# A helical minibinder against a Kurthia protein kinase

The starting design was a 63-residue minibinder with three helices, modeled against a protein kinase from Kurthia. Its first two helices lay across a patch of target strands and the adjoining loops, while the third reached the N-terminal segment of the target sequence.

Target (possibly a single domain of the kinase): MIQLLHVTPKTVGKFIGLGSTRKVDRFDQFVVKTFLHPLGKKQSYLEQKMYEHLYKENLHANVAPVLHMDEQICVQPYYRPVPADLGNYAIDFETDPRVTDSLKQAIHLLKDEMDCYDIFDSSNYALNKEGKLMLIDYGMTYEMYMTEWLPLARQGILPQISMGQCESCGVVKELRIYGEDDPDRRCVSCGKI

Starting design: SKEELLLFVMSAASIAMEESNATEEEFNAFFRKLMKIIKKVDDDNYDEVMEEIQEKLRDFLSR

A model of the two together, with the target as the first chain:
């Protein structure tokens, strides 16, 4: 008896990005977010709670579900990146045709009822197969940002992620900055960890 | 190992998604069920867990 499930597909993880608290790798139609710090795990727990609330309100259609979570990782569906010309992209949530009514309502609920912070940053969005925006990173509240993330970032324990010119390759891309005076302005591709 | 099982299931589920008529929501619900089964795996029940996963994948493909 030979089944499709006995095929040994070689799933090779593809590095996507390195956030302040979670590393993201793609495995076929999934992403695996590996926790770099306990705060990253807390963010995924918050995403799970937020998604469950949206699901009860039938506002989950354009928000990435949490499919699996344990002590080390979170698994979510893969969505393709939003194209950007200069590594900085503005989404006008009132006029962009890629924004669905469901997404607009989900954003308002997360902001108003669950204290979701920084939900309008375009880096928190990707595109589904229909070309509509999906909220993929939403596990930060204002309280968590102010009382946990920001103090750790000021201490240089967690990096701030900002767009800038890599001092090695010259490309404008995400830079990992550990404290105000961090002299190393290289991108991840050029060796900054 | 549990990591190897997870990688296998992600690959097999991706194939099943492509070959099925399931909506994204139906597939995500199915995948969550597989993840619950995987959480229980250990050295003593690995073969039983694998058999259950294969049965669920077969059922999903036959709907």

Binder Leu7, Met10 and Ala13 in helix 1, with Phe27 and Phe31 in helix 2, covered a nonpolar surface formed by target Phe27, Phe30, Val32, Leu67 and Val75. Hydrogen bonds lay around it, including one from binder Glu24 to target Tyr79. All structures and binding effects described here were computed, and none was checked by experiment.

Each design was made from the best one so far, called the template. Residues belong to the binder unless marked as the target's.

1. Met10 was changed to Leu and Met17 to Tyr, both in helix 1. Met10 had rested against target Phe27, Phe30 and Val32, while Met17 only grazed target Gln29. The result was a predicted gain, and this design became the template. Leu10 kept both aromatic partners but gave up target Val32, and Tyr17 made fuller contact with target Gln29. A less flexible side chain at 10 or a broader one at 17 could have helped, but their effects were not separated.

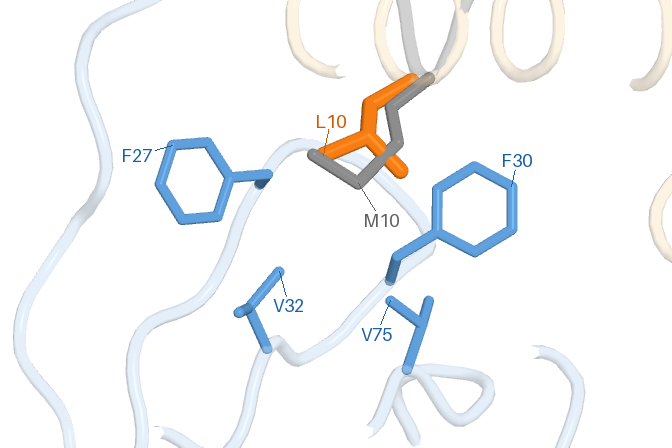
Met10 to Leu, with the old side chain in gray, the new one in orange, and target Phe27, Phe30, Val32 and Val75 in blue. Here and below, any dashes link polar atoms that lie close in one sampled model; some don't hold up in repeat predictions, and the text doesn't count them.

2. Tyr17 was changed to Leu and Glu18 to Gln. Both had met target Gln29, the tyrosine by packing and the glutamate by a hydrogen bond. The pair was predicted to destabilize the complex strongly. Both new residues touched target Gln29, but position 18 lost its hydrogen bond and Glu24 parted from target Tyr79, suggesting a disturbed polar rim.

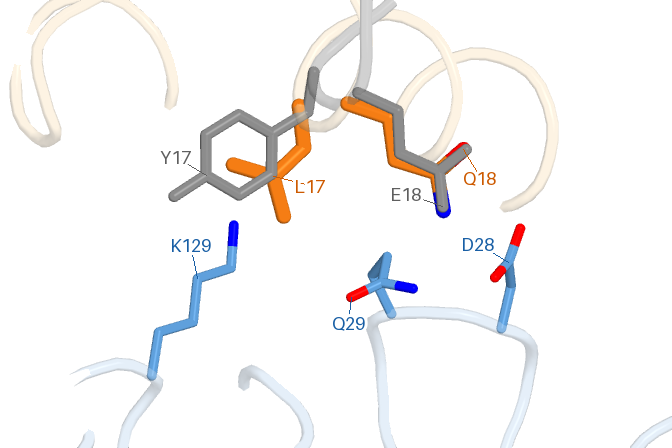
Tyr17 to Leu and Glu18 to Gln, near target Asp28, Gln29 and Lys129.

3. Met50, a helix 3 residue with no lasting target contact, was changed to Arg. This was predicted to be neutral and was not kept. Arginine found no partner either, which probably explains the indifference, although some contacts elsewhere lapsed.

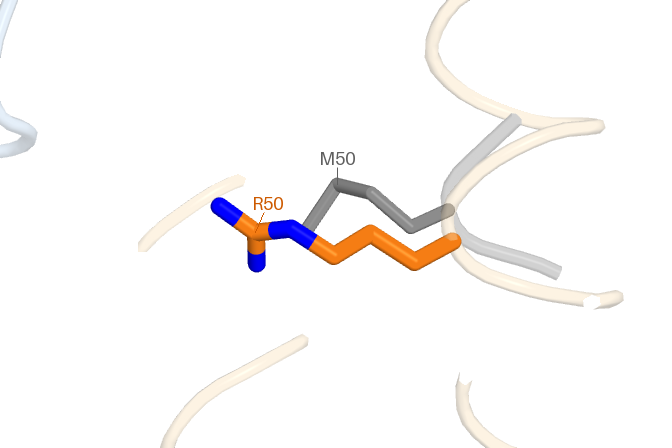
Met50 to Arg, with no target residue near enough to be drawn.

4. Ala12 in helix 1, which had brushed target Leu4, was changed to Tyr. A predicted loss followed. The tyrosine lay against target Leu4, Val7 and Pro9 and hydrogen-bonded to the backbone of that valine, while Glu25 lost its bond to target His60. These contacts do not readily explain the loss.

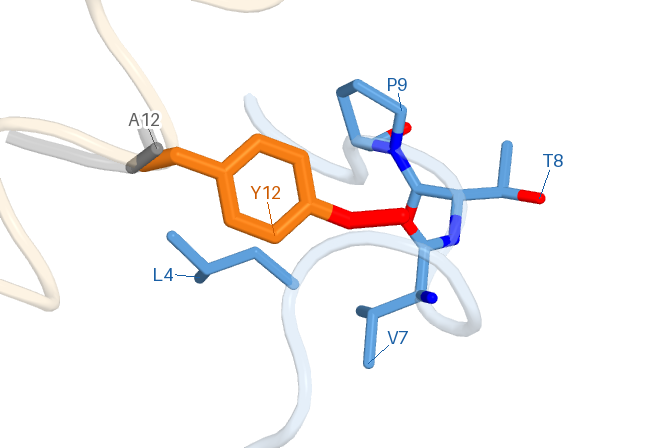
Ala12 to Tyr, beside target Leu4, Val7, Thr8 and Pro9.

5. Ser11 in helix 1, then in contact with target Pro9, was changed to Tyr. Predicted binding was essentially unchanged, and the template stayed. The ring met target Val7 instead, apparently trading one loop contact for another. The bond from Glu25 to target His60 vanished here too, so its absence alone was unlikely to account for design 4.

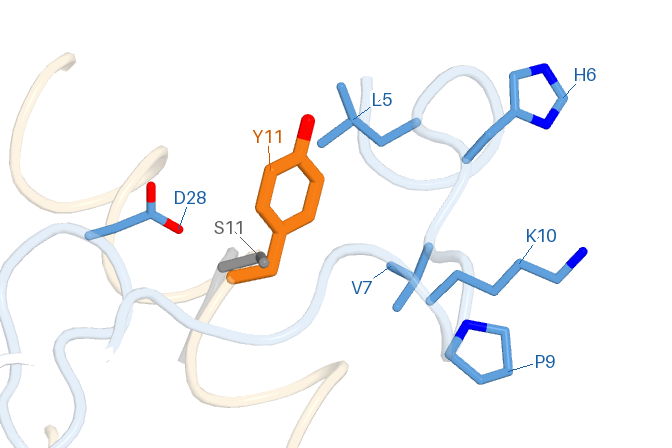
Ser11 to Tyr, with target Val7, Pro9, Lys10 and Asp28 among the residues drawn.

6. Leu57 in helix 3, in marginal contact with target Leu4, was changed to Met. The change was predicted to be deleterious. Methionine sat more fully against target Leu4, and Glu25 again lost its hydrogen bond. The contacts offer no clear cause, though ordering a more flexible side chain may have carried a cost.

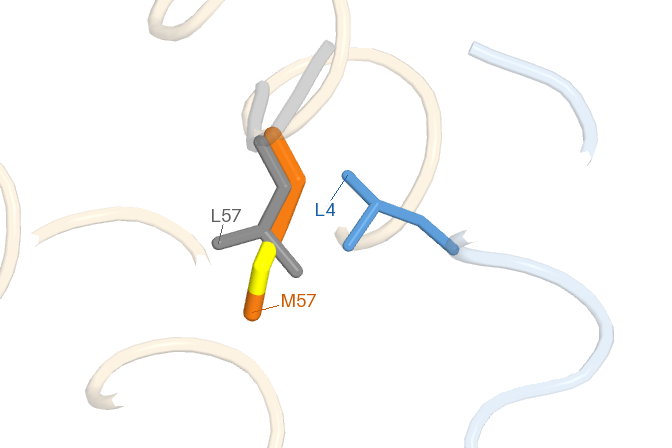
Leu57 to Met, next to target Leu4.

7. Glu18 and Arg32 were both changed to Phe. Glu18 had hydrogen-bonded to target Gln29, while Arg32, in helix 2, had bonded to the backbone of target Val66 and leaned on target Leu67. The predicted loss was large. Phe18 had no stable partner, and Phe32 only skimmed target Val66 and Leu67. Phenylalanine side chains cannot replace those hydrogen bonds, a likely reason for the decline.

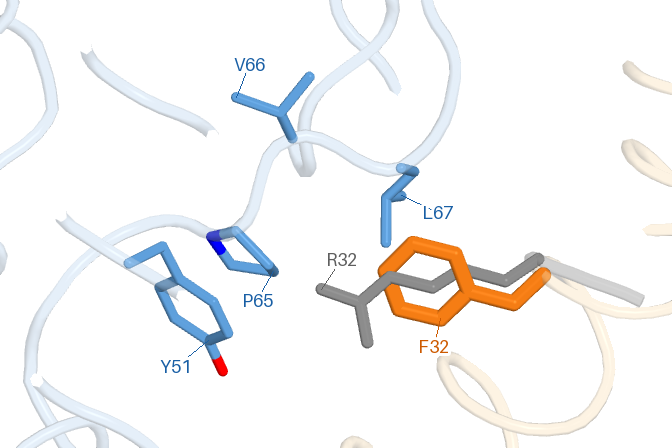
Arg32 to Phe, near target Tyr51, Pro65, Val66 and Leu67.

8. In helix 1, Ala13 was changed to Tyr and Ser14 to Phe. Ala13 had touched target Phe30, and Ser14 had sat against target Asp28 while hydrogen-bonding with target Gln29. Together they were predicted to be strongly deleterious. The binder could no longer be placed reliably, perhaps because the rings were too bulky where the helix ran close to the target.

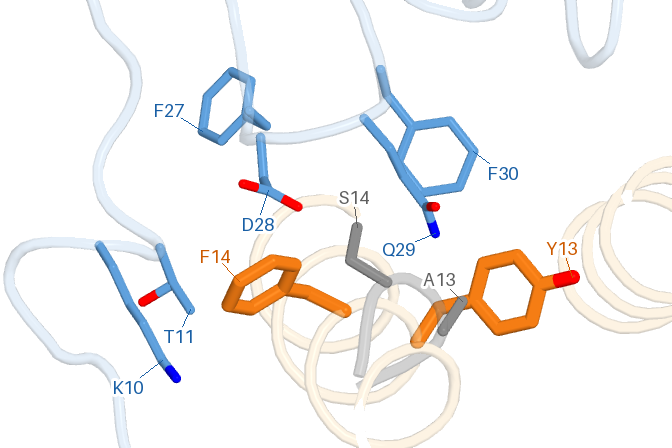
Ala13 to Tyr and Ser14 to Phe, with target residues including Phe27, Asp28, Gln29 and Phe30.

9. Leu10 was changed to Ser and Phe31 to Trp. Leu10 had contacted target Phe27 and Phe30, and Phe31 had nestled among target Phe30, Leu67 and Val75. This brought a large predicted loss, with no dependable model of the complex. Serine may have left nonpolar surface uncovered, tryptophan may have crowded its site, or both.

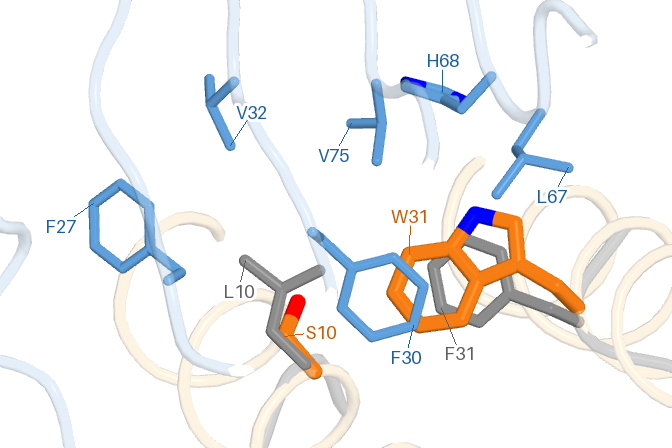
Leu10 to Ser and Phe31 to Trp, laid onto the template's pose near target Phe27, Phe30, Leu67 and Val75.

10. Asn28 in helix 2, which had touched target Leu67, was changed to His. This was predicted to stabilize the complex and was carried forward. His28 retained that contact and reached target Pro65 and Pro77, and binder Phe27 gained contact with target Gln29. The flat imidazole probably covered this nonpolar patch better than the small amide, outweighing losses at Ser14 and Lys39.

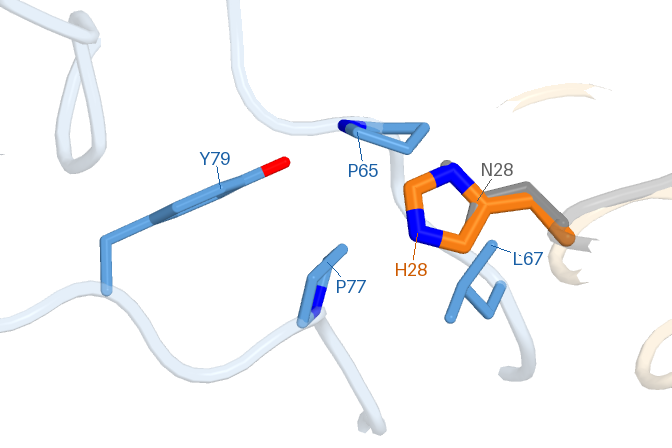
Asn28 to His, among target Pro65, Leu67, Pro77 and Tyr79.

11. Tyr17 was changed to Ile and Arg32 to Ala. Tyr17 had lain against target Gln29, and Arg32 had engaged target Val66 and Leu67. The design was predicted to destabilize the complex greatly. Ile17 touched target Gln29 and Phe30, but Ala32 made no consistent contact and the binder shifted position. As in design 7, losing arginine's hydrogen bond may have mattered, though neither design isolated it.

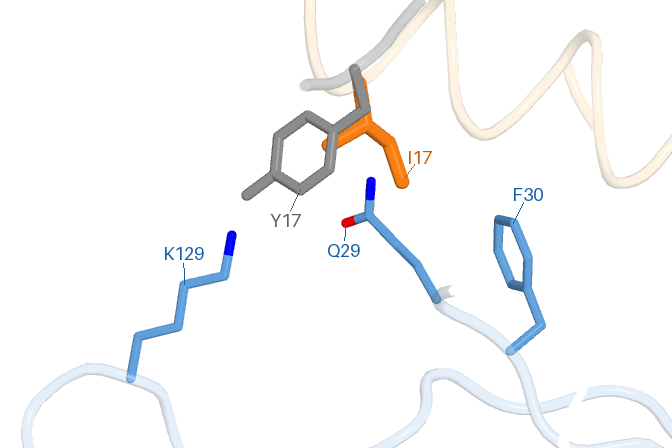
Tyr17 to Ile, beside target Gln29, Phe30 and Lys129.

12. Leu7 was changed to Ala and Ser11 to Tyr. Leu7 had touched target Phe27, and in this template Ser11 hydrogen-bonded to target Thr11. The pair was predicted to be beneficial and entered the template. Ala7 met target Thr11, while Tyr11 settled against target Lys10, Phe27 and Asp28 and bonded to the backbone of target Val12. Since tyrosine alone had been neutral in design 5, shrinking its neighbor one turn away plausibly made room for the ring, although that earlier design also lacked His28.

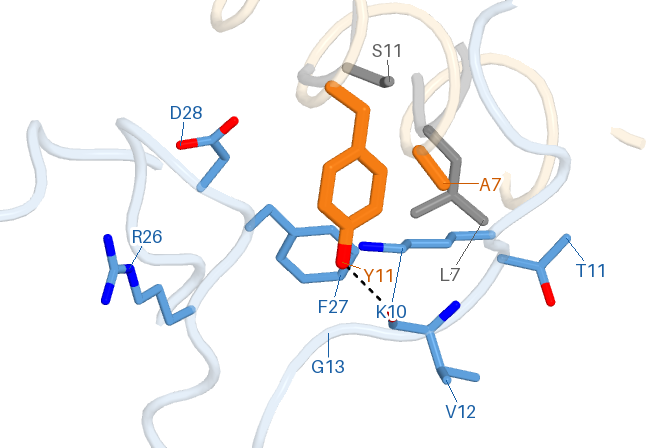
Leu7 to Ala and Ser11 to Tyr, with target residues including Lys10, Thr11, Val12, Phe27 and Asp28.

13. Phe31 was changed to Tyr and Leu57 to Phe. The former had contacted target Phe30, Leu67 and Val75, the latter target Leu4. A large predicted loss resulted. Tyr31 kept its neighbors and added a hydrogen bond to target His68, whereas Phe57 lost steady contact. Placing a hydroxyl in a largely nonpolar site, or losing the helix 3 contact, may have outweighed the new bond.

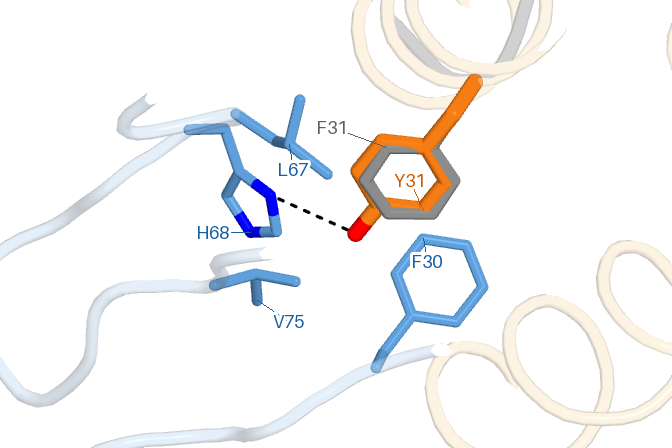
Phe31 to Tyr, among target Phe30, Leu67, His68 and Val75.

14. Ala13 was changed to Met and Leu61, in helix 3, to Ile. Ala13 had faced target Phe30, and Leu61 had touched target Met1 and Leu4. The combination was predicted to be deleterious. Met13 found no additional partner, and Ile61 retained only target Leu4. Extra bulk at 13 or reduced reach at 61 could have been responsible.

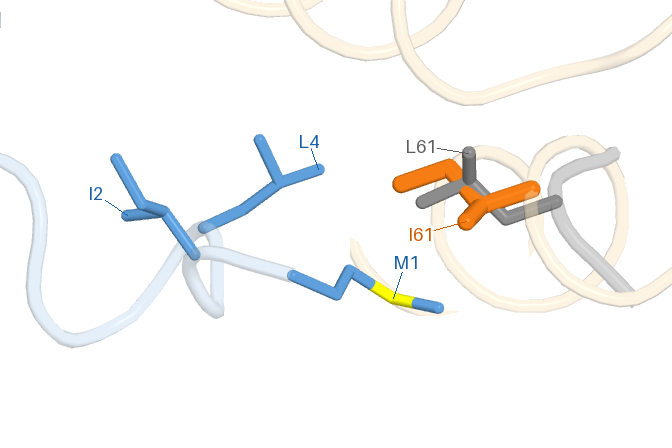
Leu61 to Ile, near target Met1, Ile2 and Leu4.

15. Tyr11 was changed to Asp and Leu61 to Ile. Tyr11 had engaged target Lys10, Val12, Phe27 and Asp28, and Leu61 had spanned target Met1 and Leu4. The outcome was a predicted loss. Asp11 touched target Pro9 and hydrogen-bonded to target Thr11, but brought a negative charge near target Asp28. Repulsion and the missing ring may have contributed, as may Ile61, which again failed to reach target Met1.

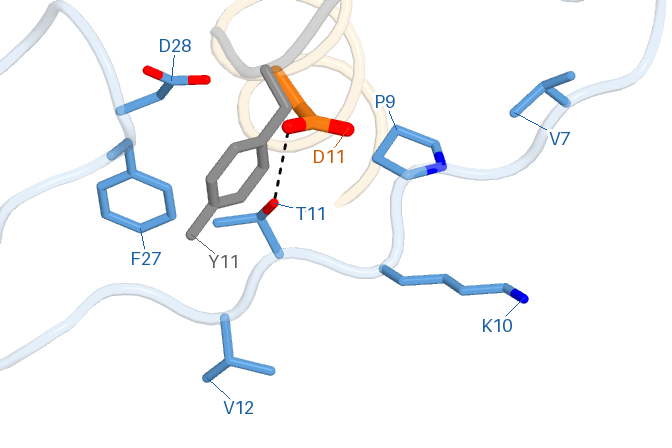
Tyr11 to Asp, with target residues including Pro9, Thr11, Phe27 and Asp28.

16. Glu18 was changed to Asp and Leu57 to Tyr. Glu18 had bonded to target Gln29 while lying near the like charge of target Asp28, and Leu57 had rested on target Leu4. These changes were predicted to destabilize the complex strongly. Asp18 kept the bond without the close charge pairing, but Tyr57 only grazed target Met1, and Ala7, Tyr11 and Leu61 lost interactions. Together with design 13, this suggests, without proving, that an aromatic ring fitted poorly at 57.

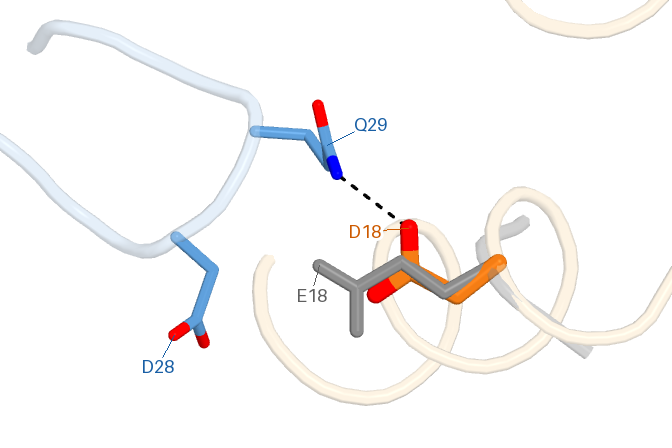
Glu18 to Asp, beside target Asp28 and Gln29.

17. Phe31, seated among target Phe30, Leu67 and Val75, was changed to Lys. This single change gave a large predicted loss and left the binder's placement uncertain. Burying a charge among nonpolar side chains is costly, and the ring's packing was probably missed as well.

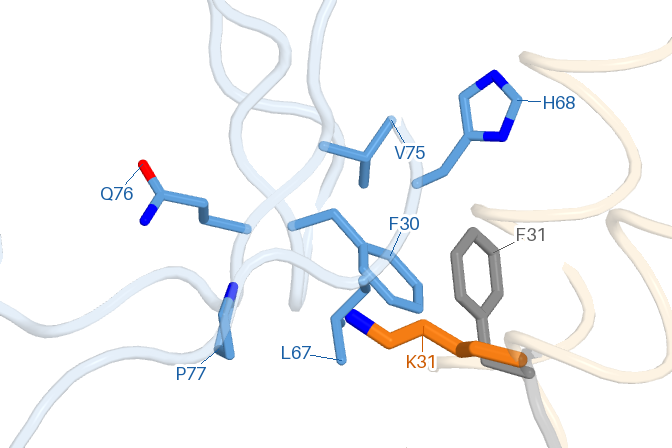
Phe31 to Lys, laid onto the template's pose near target Phe30, Leu67, His68 and Val75.

18. Binder Phe27 in helix 2, which had covered target Gln29 and Phe30, was changed to Leu. The change was predicted to be strongly deleterious. Leucine made no lasting contact, and Ala7 and Tyr11 lost interactions with the target loop, although Tyr17 reached target Lys129 and Phe31 reached target His68. Being nonpolar was apparently insufficient here without the ring's reach.

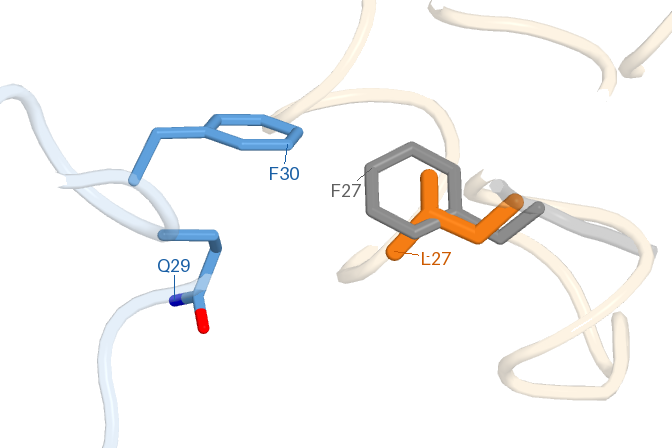
Binder Phe27 to Leu, next to target Gln29 and Phe30.

Design 12 was the best overall, with a confidently modeled interface and a large predicted gain over the start. It carried Leu7 to Ala, Met10 to Leu, Ser11 to Tyr, Met17 to Tyr and Asn28 to His.

Final design: SKEELLAFVLYAASIAYEESNATEEEFHAFFRKLMKIIKKVDDDNYDEVMEEIQEKLRDFLSR

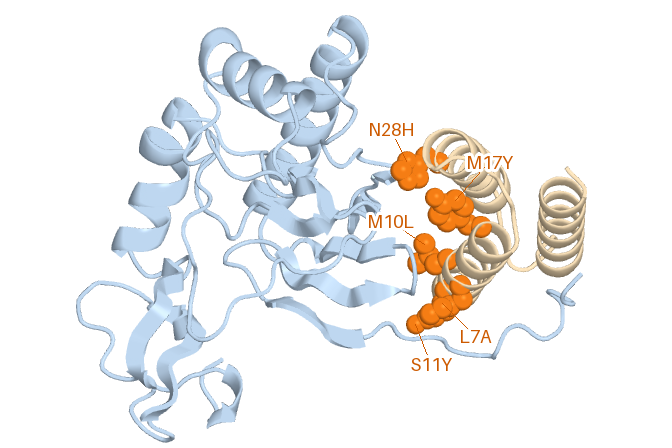
The final complex, with the target in pale blue, the binder in pale orange and side chains that differ from the start as orange spheres.

The predictions favored a nonpolar center, with Leu10, Phe27 and Phe31 gathered around target Phe30, and a histidine ring at 28 spanning target Pro65, Leu67 and Pro77. On helix 1 they favored small residues at 13 and 14, and tyrosine at 11 paired with a small residue at 7. At the rim, the preferred designs retained Tyr17 against target Gln29, hydrogen-bonding side chains at 18 and 32, and leucines at 57 and 61 against target Leu4, though most of that evidence came from paired changes.

The models argued against a charge at 31 or a shorter side chain at 27 and, less directly, against bulk at 12 to 14, an acid at 11 and aromatic rings at 57. Extra contacts alone did not ensure a predicted gain, so each new side chain was best judged alongside its neighbors and the interactions it displaced.